Designing a minibinder against Caffeine-induced death protein 2

The target is Caffeine-induced death protein 2 from Mortierellaceae.

Target sequence: MPAIAETTCYNLSKFRATMKSFRVLDDNIMLRLNETNTHAEAACASFFNELVAAYQKRDASIKFCLETMDKNIAVKKEKLYQDPDDYTLKDSIMTDESKRQIIANESVVEDIVRGRSLKAFQEKCALFDLPGDMQEFLDKRHG

Starting binder sequence: SMAAAVEILRLAYLSPRGLRKAISLLREKASRSGDPEARRHMRQAERAYRKGEIAASLEYMYDVMEHLSDDELREIIRELQ

Modelled complex:
């Protein structure tokens, strides 16, 4: 079962509220790190696992919405090809594409949020070795 | 707070007008801050914007927002709404 319902993908207010609920750790990153014994490897590893779980949930949610919207848009475009003068359908497609773009833009926001959280984590848990792909991700980012 | 900064980025995504307005509001706050780092990030955000590099512009805008208070960020949110 995906963490986000298909109907939520099309309700942008609910989508944003759901994504915000998945970002609670990131939103409170410094408070949470200050409460953590960051000199203990086990505490840093546990914190890192919480971050990864949150990232995976947000990634899966965005991916699910984009894939779902792409399938539905493709079905509508096939119908429009069969009846090109159906302007109600044409308007529906344009609306869906606009919503899809807003969901896609969330990936950009996600990259920014994740980069900041990982940088804060790395600064506090300095002895923790980030996986190579995440270290590369941080190295490519500004700031 | 990160939540306030993220909300500003989302409001800027809504339209090119929203992005232009967000940049203008951040420029005002950065100039009033007197903080050379905020001004530097603001120049970088505007340069990226002029080049059409929207993701980079948003990253630099976030950097500016790290120098602003939550009250300033909430004021920007009210103006963008």
């Amino acid at each position: 079962m995906p963490a986000i319902a298909e109907t939520t993908c099309y309700n942008l207010s609910k989508f944003r509220a759901t994504m915000k609920s998945f970002r609670v750790l990131d939103d409170n990153i410094m408070l949470r790190l200050n409460e953590t014994n960051t000199h203990a490897e086990a505490a840093c590893a546990s914190f890192f696992n919480e971050l990864v779980a949150a990232y995976q949930k947000r990634d899966a949610s965005i991916k699910f919405c984009l894939e779902t919207m792409d399938k539905n848009i493709a079905v509508k475009k096939e119908k429009l090809y069969q009846d090109p003068d159906d302007y109600t359908l044409k308007d529906s497609i344009m609306t869906d594409e606009s919503k899809r773009q807003i969901i896609a833009n969330e990936s950009v926001v996600e990259d920014i949020v994740r980069g900041r959280s990982l940088k804060a984590f790395q600064e506090k848990c300095a002895l923790f070795d980030l996986p190579g792909d995440m270290q590369e991700f941080l190295d490519k980012r500004h700031g | 707070s990160m939540a306030a900064a993220v909300e500003i980025l989302r409001l800027a995504y809504l339209s090119p007008r929203g992005l232009r307005k967000a940049i203008s509001l951040l420029r005002e706050k950065a100039s009033r801050s007197g903080d050379p780092e905020a001004r530097r990030h603001m120049r970088q955000a505007e340069r990226a914007y002029r080049k059409g590099e929207i993701a980079a512009s948003l990253e630099y805008m976030y950097d500016v927002m790290e120098h602003l208070s939550d009250d300033e960020l909430r004021e920007i949110i009210r103006e963008l709404q």

All structures and binding outcomes here are computed predictions, not measurements.

What happens when the starting binder takes R10Y and Y13L in helix 1? Its Arg10 forms a salt bridge with target Glu106 but lies near the target's positive Arg16 and Arg23, while its Tyr13 rests on target Asn105 and Val108.

Result: The variant ranks far better and becomes the incumbent, the design on which further changes are made. Binder Tyr10 lies against target Arg16 and Ile102, binder Leu13 meets target Asn105 with a backbone hydrogen bond, and binder Glu7 gains a salt bridge to target Arg16. Relief of charge repulsion is a plausible reason, although neither change is tested alone.

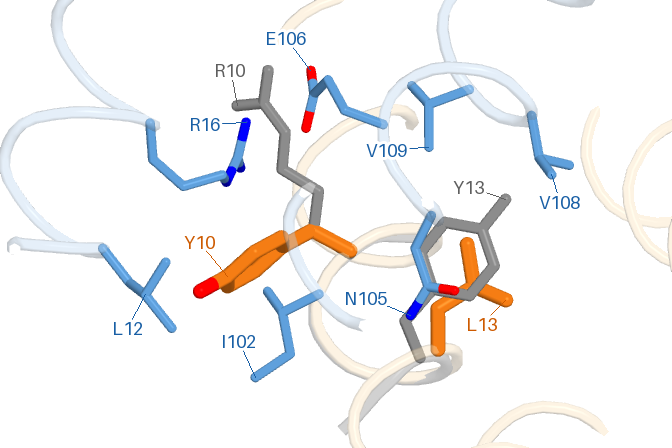
R10Y and Y13L near target Arg16, Ile102 and Asn105, with old side chains in gray, new ones in orange and target residues in blue. Each close-up shows one of several predicted models, with close polar atoms joined by dashes; the text counts only contacts that most of the models share.

How do E7D and L9W fare? Binder Glu7 pairs with target Arg16, and binder Leu9 touches target Ile112.

Result: Predicted binding is essentially unchanged, and the incumbent stays. Asp7 pairs with target Arg16 and Lys20, and Trp9 covers target Val109 and Ile112. However, binder Met2 moves from target Asp26 and Asp27 to Arg116, and binder Tyr62 loses target Ile112, so gains and losses may cancel.

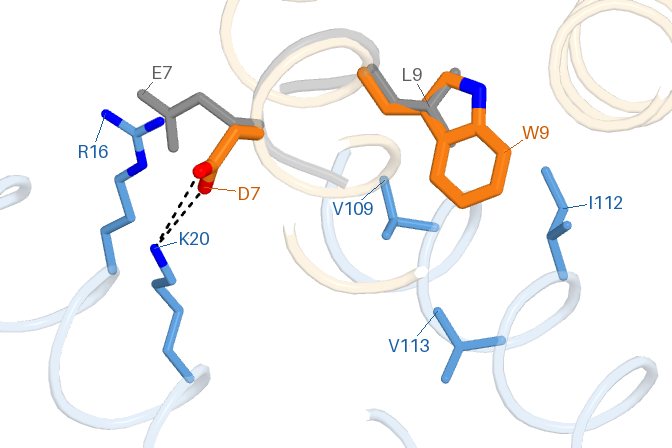
L9W and E7D with target Arg16, Lys20, Val109 and Ile112.

What do two tryptophans, M2W and L58W, do? Binder Met2 lies against target Asp26, Asp27 and Val113, while binder Leu58 in helix 4 only grazes target Val108 and Ile112.

Result: The variant underperforms badly in silico and is dropped. Trp2 adds a hydrogen bond to target Asp27 and contact with Arg116, and Trp58 reaches target Ile112. Meanwhile binder Val6 loses target Val109, and binder Tyr10 trades target Ile102 for polar partners. The added bulk may shift helix 1 off its hydrophobic contacts.

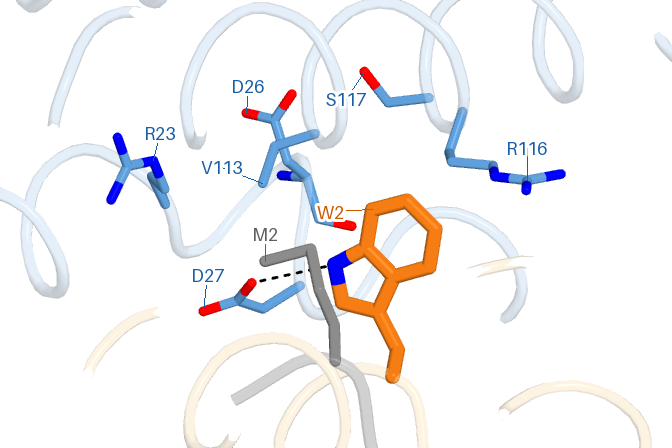
M2W with target Asp26, Asp27, Val113 and Arg116.

Where do S31R and Y62W leave the design? Binder Ser31 in helix 2 has no lasting contact with the target, while binder Tyr62 in helix 4 leans on target Ile112 and Arg116.

Result: The variant ranks about level, so neither change is kept. Arg31 also finds no stable partner. Trp62 extends to target Val113, but binder Leu9 loses target Ile112, suggesting that the larger ring merely redistributes contact on this patch.

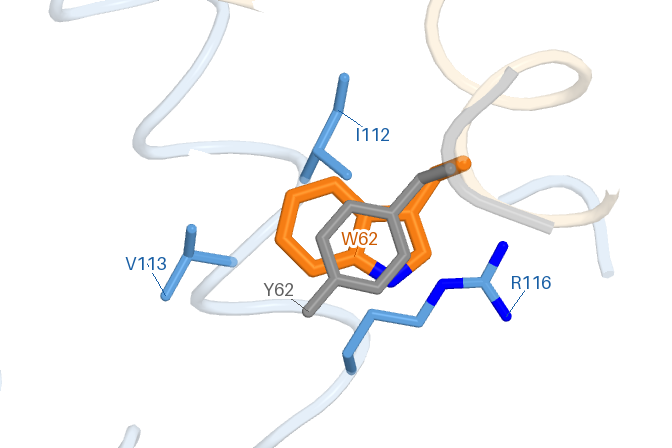
Y62W with target Ile112, Val113 and Arg116.

What follows from the charged pair A3R and Y10D? Binder Ala3 makes a backbone hydrogen bond to target Asp27, and binder Tyr10 touches target Arg16 and Ile102.

Result: Predicted binding stays about the same, and the incumbent remains. Arg3 forms a salt bridge with target Asp27 but sits beside the positive Lys20. Asp10 touches target Arg16 but sits beside the negative Glu106. Each new charge meets mixed surroundings, which may explain the tie.

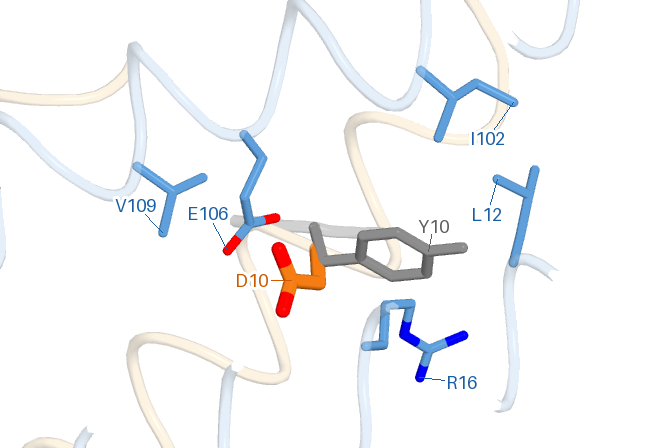
Y10D with target Arg16, Ile102 and Glu106.

How does helix 1 respond to V6Y and L14F? Binder Val6 sits against target Val109, and binder Leu14 against target Ile102.

Result: Predicted binding is greatly reduced, and both changes are discarded. Tyr6 touches target Val113 and hydrogen-bonds to Asp27 instead of meeting Val109, while Phe14 only brushes target Ile102. Binder Met2 loses target Asp26 and Val113, and binder Glu7 loses its salt bridge. The rings may be too large for the helix to sit as before.

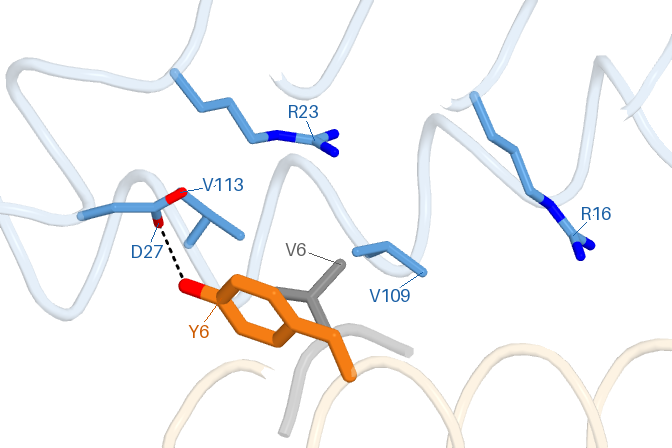
V6Y with target Asp27, Val109 and Val113.

What if L9W is paired with A3T? In the incumbent, Leu9 touches target Ile112, and Ala3 has its backbone hydrogen bond to target Asp27.

Result: This combination ranks far worse and is set aside. Trp9 again covers target Val109 and Ile112, but Thr3 hardly reaches target Lys20 and Asp27, and binder Met2 loses target Asp26 and Val113. Since L9W ties when paired with E7D, either the branched threonine unsettles the start of the helix or Asp7 offsets a cost of the tryptophan; both readings are plausible.

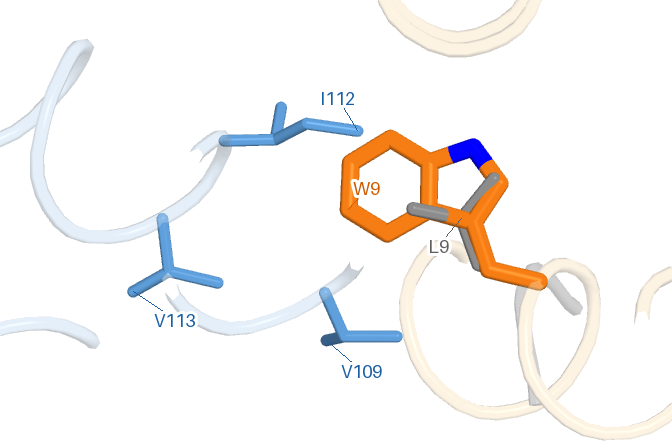
L9W with target Val109, Ile112 and Val113.

What is the effect of L13A with D63E? Binder Leu13 contacts target Asn105, including through a backbone hydrogen bond, and binder Asp63 in helix 4 forms a salt bridge with target Arg116.

Result: The variant underperforms the incumbent in silico by a wide margin and is not kept. Ala13 scarcely meets target Asn105, and Glu63 holds no lasting contact despite retaining the charge. Binder Val6 also slips from target Val109 to Val113. Losing contacts on both helices probably explains the drop, though each change's share is unknown.

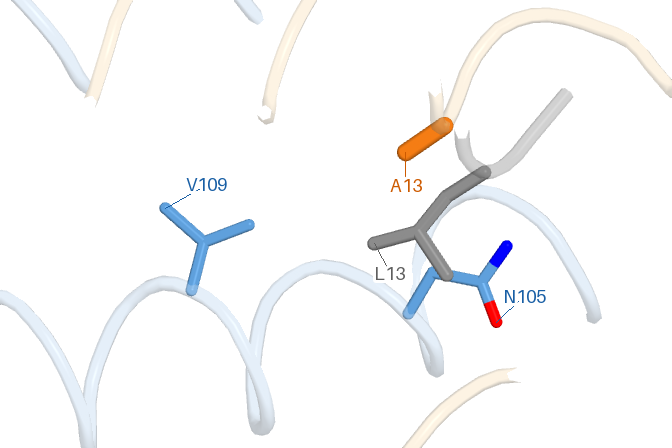
L13A with target Asn105 and Val109.

How do A55L and E59H play out in helix 4? Binder Ala55 has no regular target partner. Binder Glu59 forms a salt bridge with target Arg141, touches His142 and makes a backbone hydrogen bond to Arg116.

Result: Predicted binding is reduced, so the incumbent stands. Leu55 reaches target Asp111, and His59 hydrogen-bonds to that residue while touching target Ile112 and Arg141. The salt bridge is gone, and the new contacts apparently do not make up for it.

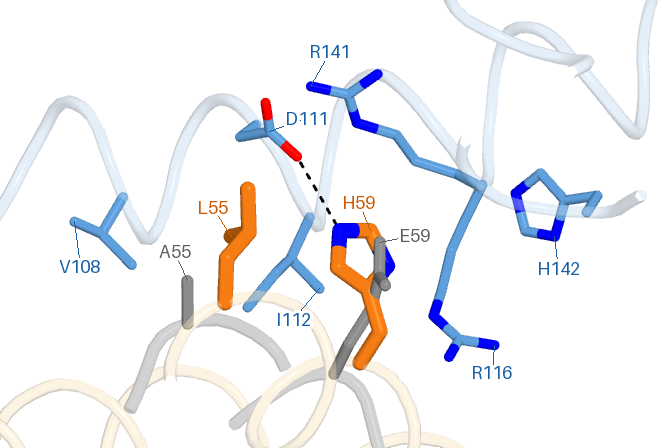
E59H and A55L with target Asp111, Ile112 and Arg141.

What comes of L14S with E59D? Binder Leu14 touches target Ile102, and binder Glu59 engages target Arg116, Arg141 and His142.

Result: The ranking is about unchanged, and the variant is not adopted. Asp59 forms salt bridges with target Arg116 and Arg141 and a hydrogen bond with His142. In the binder's helix 1, Ser14 and Tyr10 no longer hold target Ile102, and Glu7 loses target Arg16. A gain on one helix may balance a loss on the other.

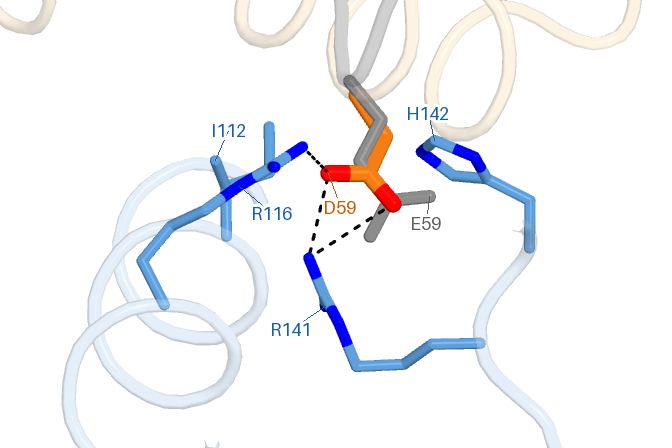
E59D with target Ile112, Arg116, Arg141 and His142.

How does a variant with A55F and E66D compare? Binder Ala55 makes no sustained contact, and binder Glu66 pairs with target Arg116.

Result: It outperforms the incumbent in silico and replaces it. Phe55 lies against target Val108, Asp111, Ile112 and Arg141, while Asp66 keeps the salt bridge. Binder Met2 also gains target Arg23, and binder Leu13 gains target Val108. The ring filling unused space between a target helix and loop is the likelier cause, although the two changes are not separated.

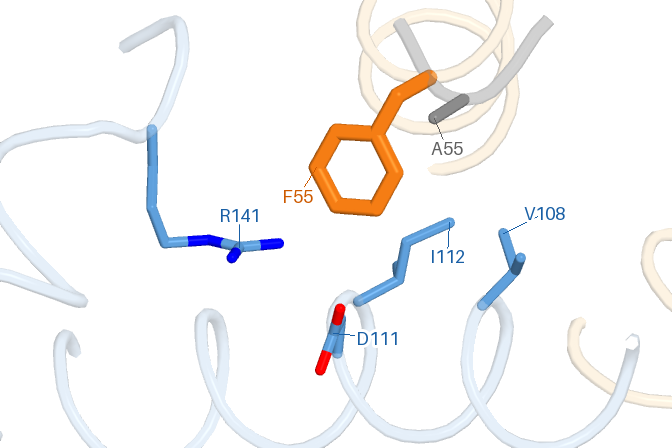
A55F with target Val108, Asp111, Ile112 and Arg141.

What do two glutamates, V6E and Y10E, do to this incumbent? Its Val6 touches target Val109, and its Tyr10 touches target Arg16 and Ile102.

Result: The variant ranks worse and is dropped. Glu6 pairs with target Arg23 but approaches Asp27, and Glu10 pairs with target Arg16 but approaches Glu106. Binder Glu7 loses its own bridge to target Arg16. Repulsion from nearby acids and the cost of burying charge may outweigh the new pairs.

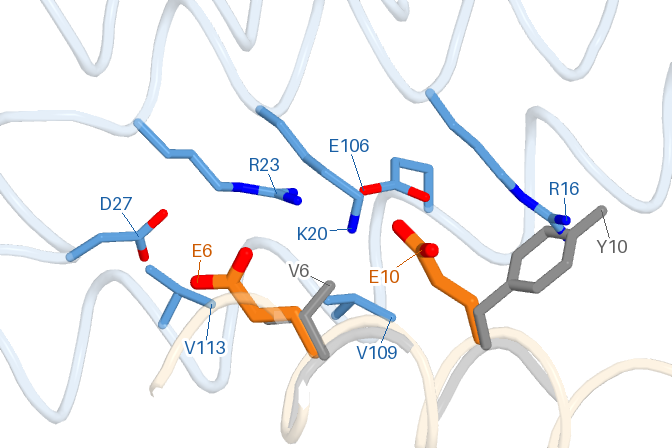
Y10E and V6E with target Arg16, Arg23, Asp27 and Glu106.

What happens when V6E comes with L58Y? Binder Val6 rests on target Val109, and binder Leu58 skims target Val108 and Ile112.

Result: Predicted binding is sharply reduced, and the incumbent stays. Glu6 lies on target Val109 and Val113, close to Asp27 and now without a salt bridge. Tyr58 adds no firm contact. An unpaired charge on a hydrophobic surface is a likely penalty, though the bulk of the tyrosine could contribute.

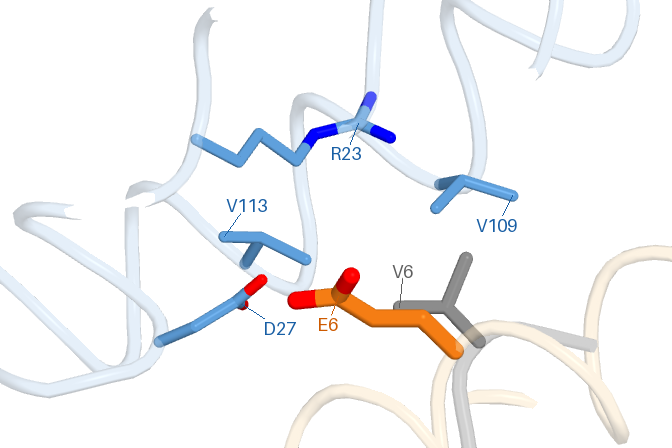
V6E with target Arg23, Asp27, Val109 and Val113.

Where do M2W and Y10Q rank? Binder Met2 contacts target Arg23, Asp26, Asp27 and Val113, and binder Tyr10 contacts target Arg16 and Ile102.

Result: They rank roughly even with the incumbent and are not carried forward. Trp2 loses target Arg23 but spreads to Ile29, Arg116 and Ser117. Gln10 touches target Arg16 and hydrogen-bonds to Glu106, while binder Glu7 loses its salt bridge. Tryptophan can evidently fit at position 2, which hints that L58W contributes to the earlier drop with M2W.

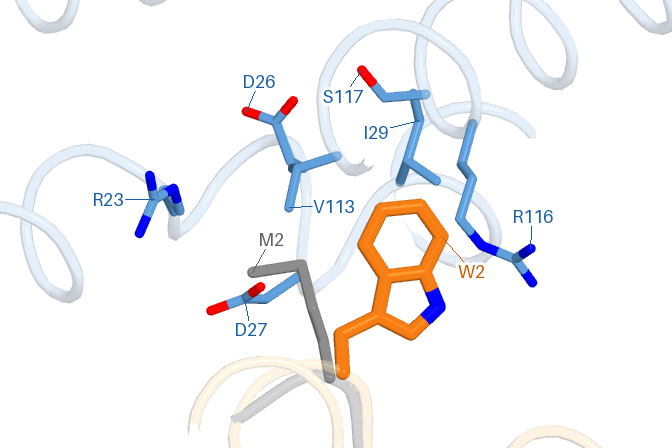
M2W with target Asp26, Asp27, Ile29, Val113, Arg116 and Ser117.

What is the effect of D63L together with D66E, which restores the starting glutamate? Binder Asp63 and Asp66 both form salt bridges with target Arg116.

Result: Predicted binding is improved, and this variant becomes the incumbent. Leu63 lies along target Arg116 while Glu66 supplies the salt bridge. Binder Leu9 gains target Val109, and binder Glu59 gains a hydrogen bond to target His142. Arginine has a hydrocarbon stem as well as a charged tip, so a leucine and an acid may suit it better than two acids.

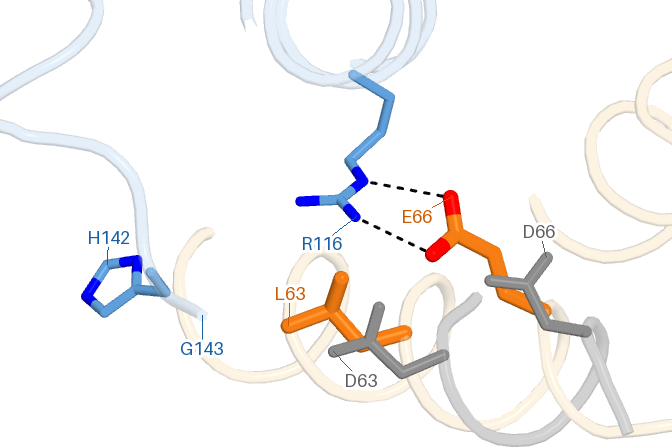
D63L and D66E with target Arg116, His142 and Gly143.

What if A56R is combined with L63D? Binder Ala56 touches target His142, and binder Leu63 lies along target Arg116.

Result: The variant underperforms in silico, so the incumbent holds. Arg56 makes only glancing contact with target His142. Asp63 regains its salt bridge, but binder Leu9 loses target Val109. This fits a preference for leucine at position 63, though a long, positive side chain at position 56 could also be responsible.

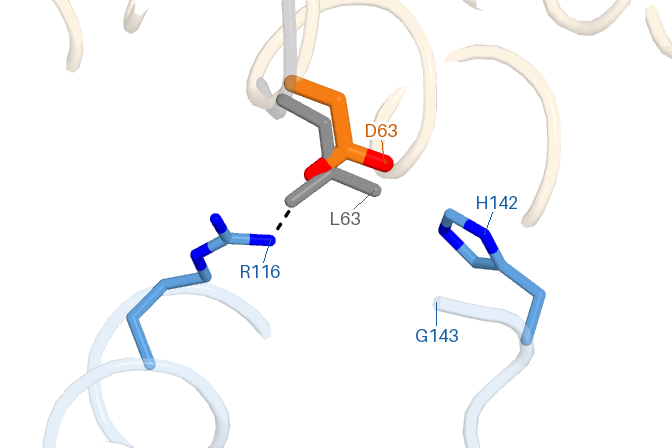
L63D with target Arg116, His142 and Gly143.

How do A3L and L9M fare? Binder Ala3 now only grazes target Lys20 and Asp27, while binder Leu9 sits on target Val109 and Ile112.

Result: The pair ranks worse and is discarded. Leu3 makes fuller contact with target Lys20 and Asp27, and Met9 keeps the same partners as the leucine it replaces. The contacts do not explain the decline.

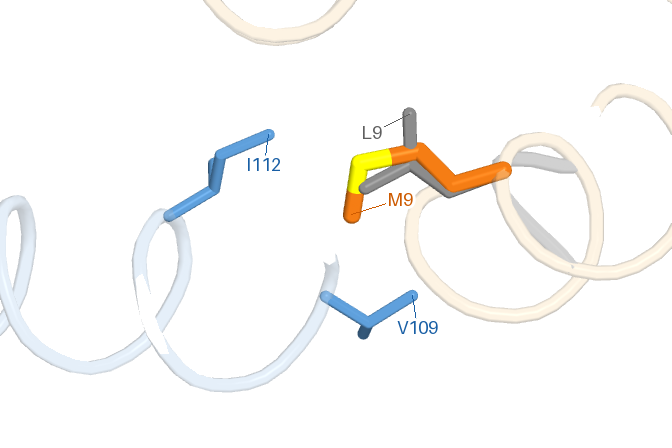
L9M with target Val109 and Ile112.

What do A3E and F55T do? Binder Ala3 lightly touches target Lys20 and Asp27, and binder Phe55 spans target Val108, Asp111, Ile112 and Arg141.

Result: Predicted binding is about unchanged, and the incumbent is retained. Thr55 keeps only target Val108, while Glu3 forms a salt bridge with target Lys20. The hydrogen bond to target His142 passes from binder Glu59 to binder Tyr60. The new charge pair may compensate for the lost ring, or the ring may matter less than its contacts suggest.

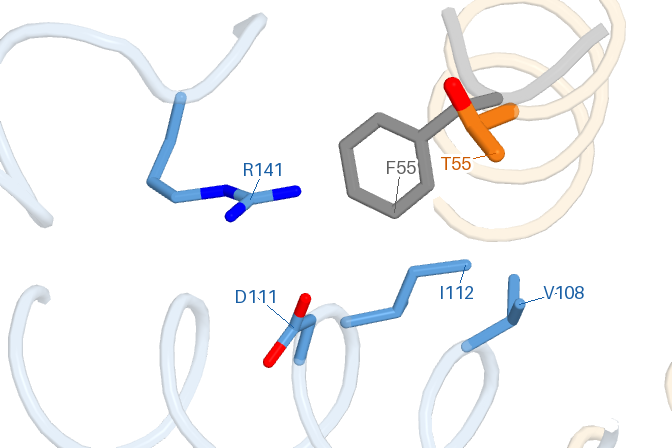
F55T with target Val108, Asp111, Ile112 and Arg141.

The best design overall carries R10Y, Y13L, A55F and D63L, with position 66 back at glutamate. It ranks far better than the starting binder, and its interface is predicted with confidence.

Final binder sequence: SMAAAVEILYLALLSPRGLRKAISLLREKASRSGDPEARRHMRQAERAYRKGEIFASLEYMYLVMEHLSDDELREIIRELQ

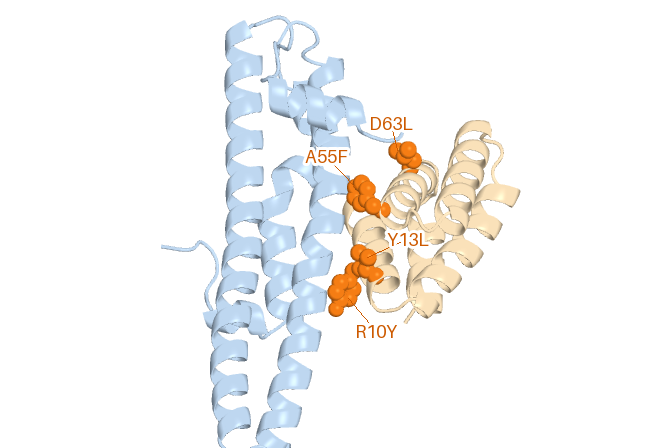
The final complex, with the target in pale blue, the binder in pale orange and side chains that differ from the start as orange spheres.

The predictions favor a binder whose helices 1 and 4 cover target Val108, Val109, Ile112 and Val113 with nonpolar side chains and offer acids to the surrounding arginines. Because changes come in pairs, the preferences at single positions are inferences.

On binder helix 1, they favor Met2 near target Val113, a small Val6 on target Val109, Leu9 on target Val109 and Ile112, Leu13 on target Asn105 and Val108, and an acid at position 7 for target Arg16. Binder position 10 seems best without a positive charge: tyrosine joins binder Leu14 on target Ile102, and variants with glutamine or aspartate rank level.

On binder helix 4, they favor an acid at position 59 for target Arg141, and an aromatic residue at 62, leucine at 63 and an acid at 66 around target Arg116. Binder Ala56 and Tyr60 meet target His142. Phenylalanine suits binder position 55, although threonine ties when accompanied by Glu3.

The predictions disfavor variants with a bulky or acidic residue at binder position 6 or a large aromatic at 58, and those that trim Leu13 to alanine or remove the acid at 59. Added contact alone is a poor guide, since a larger side chain often gains its partners while other binder residues lose theirs.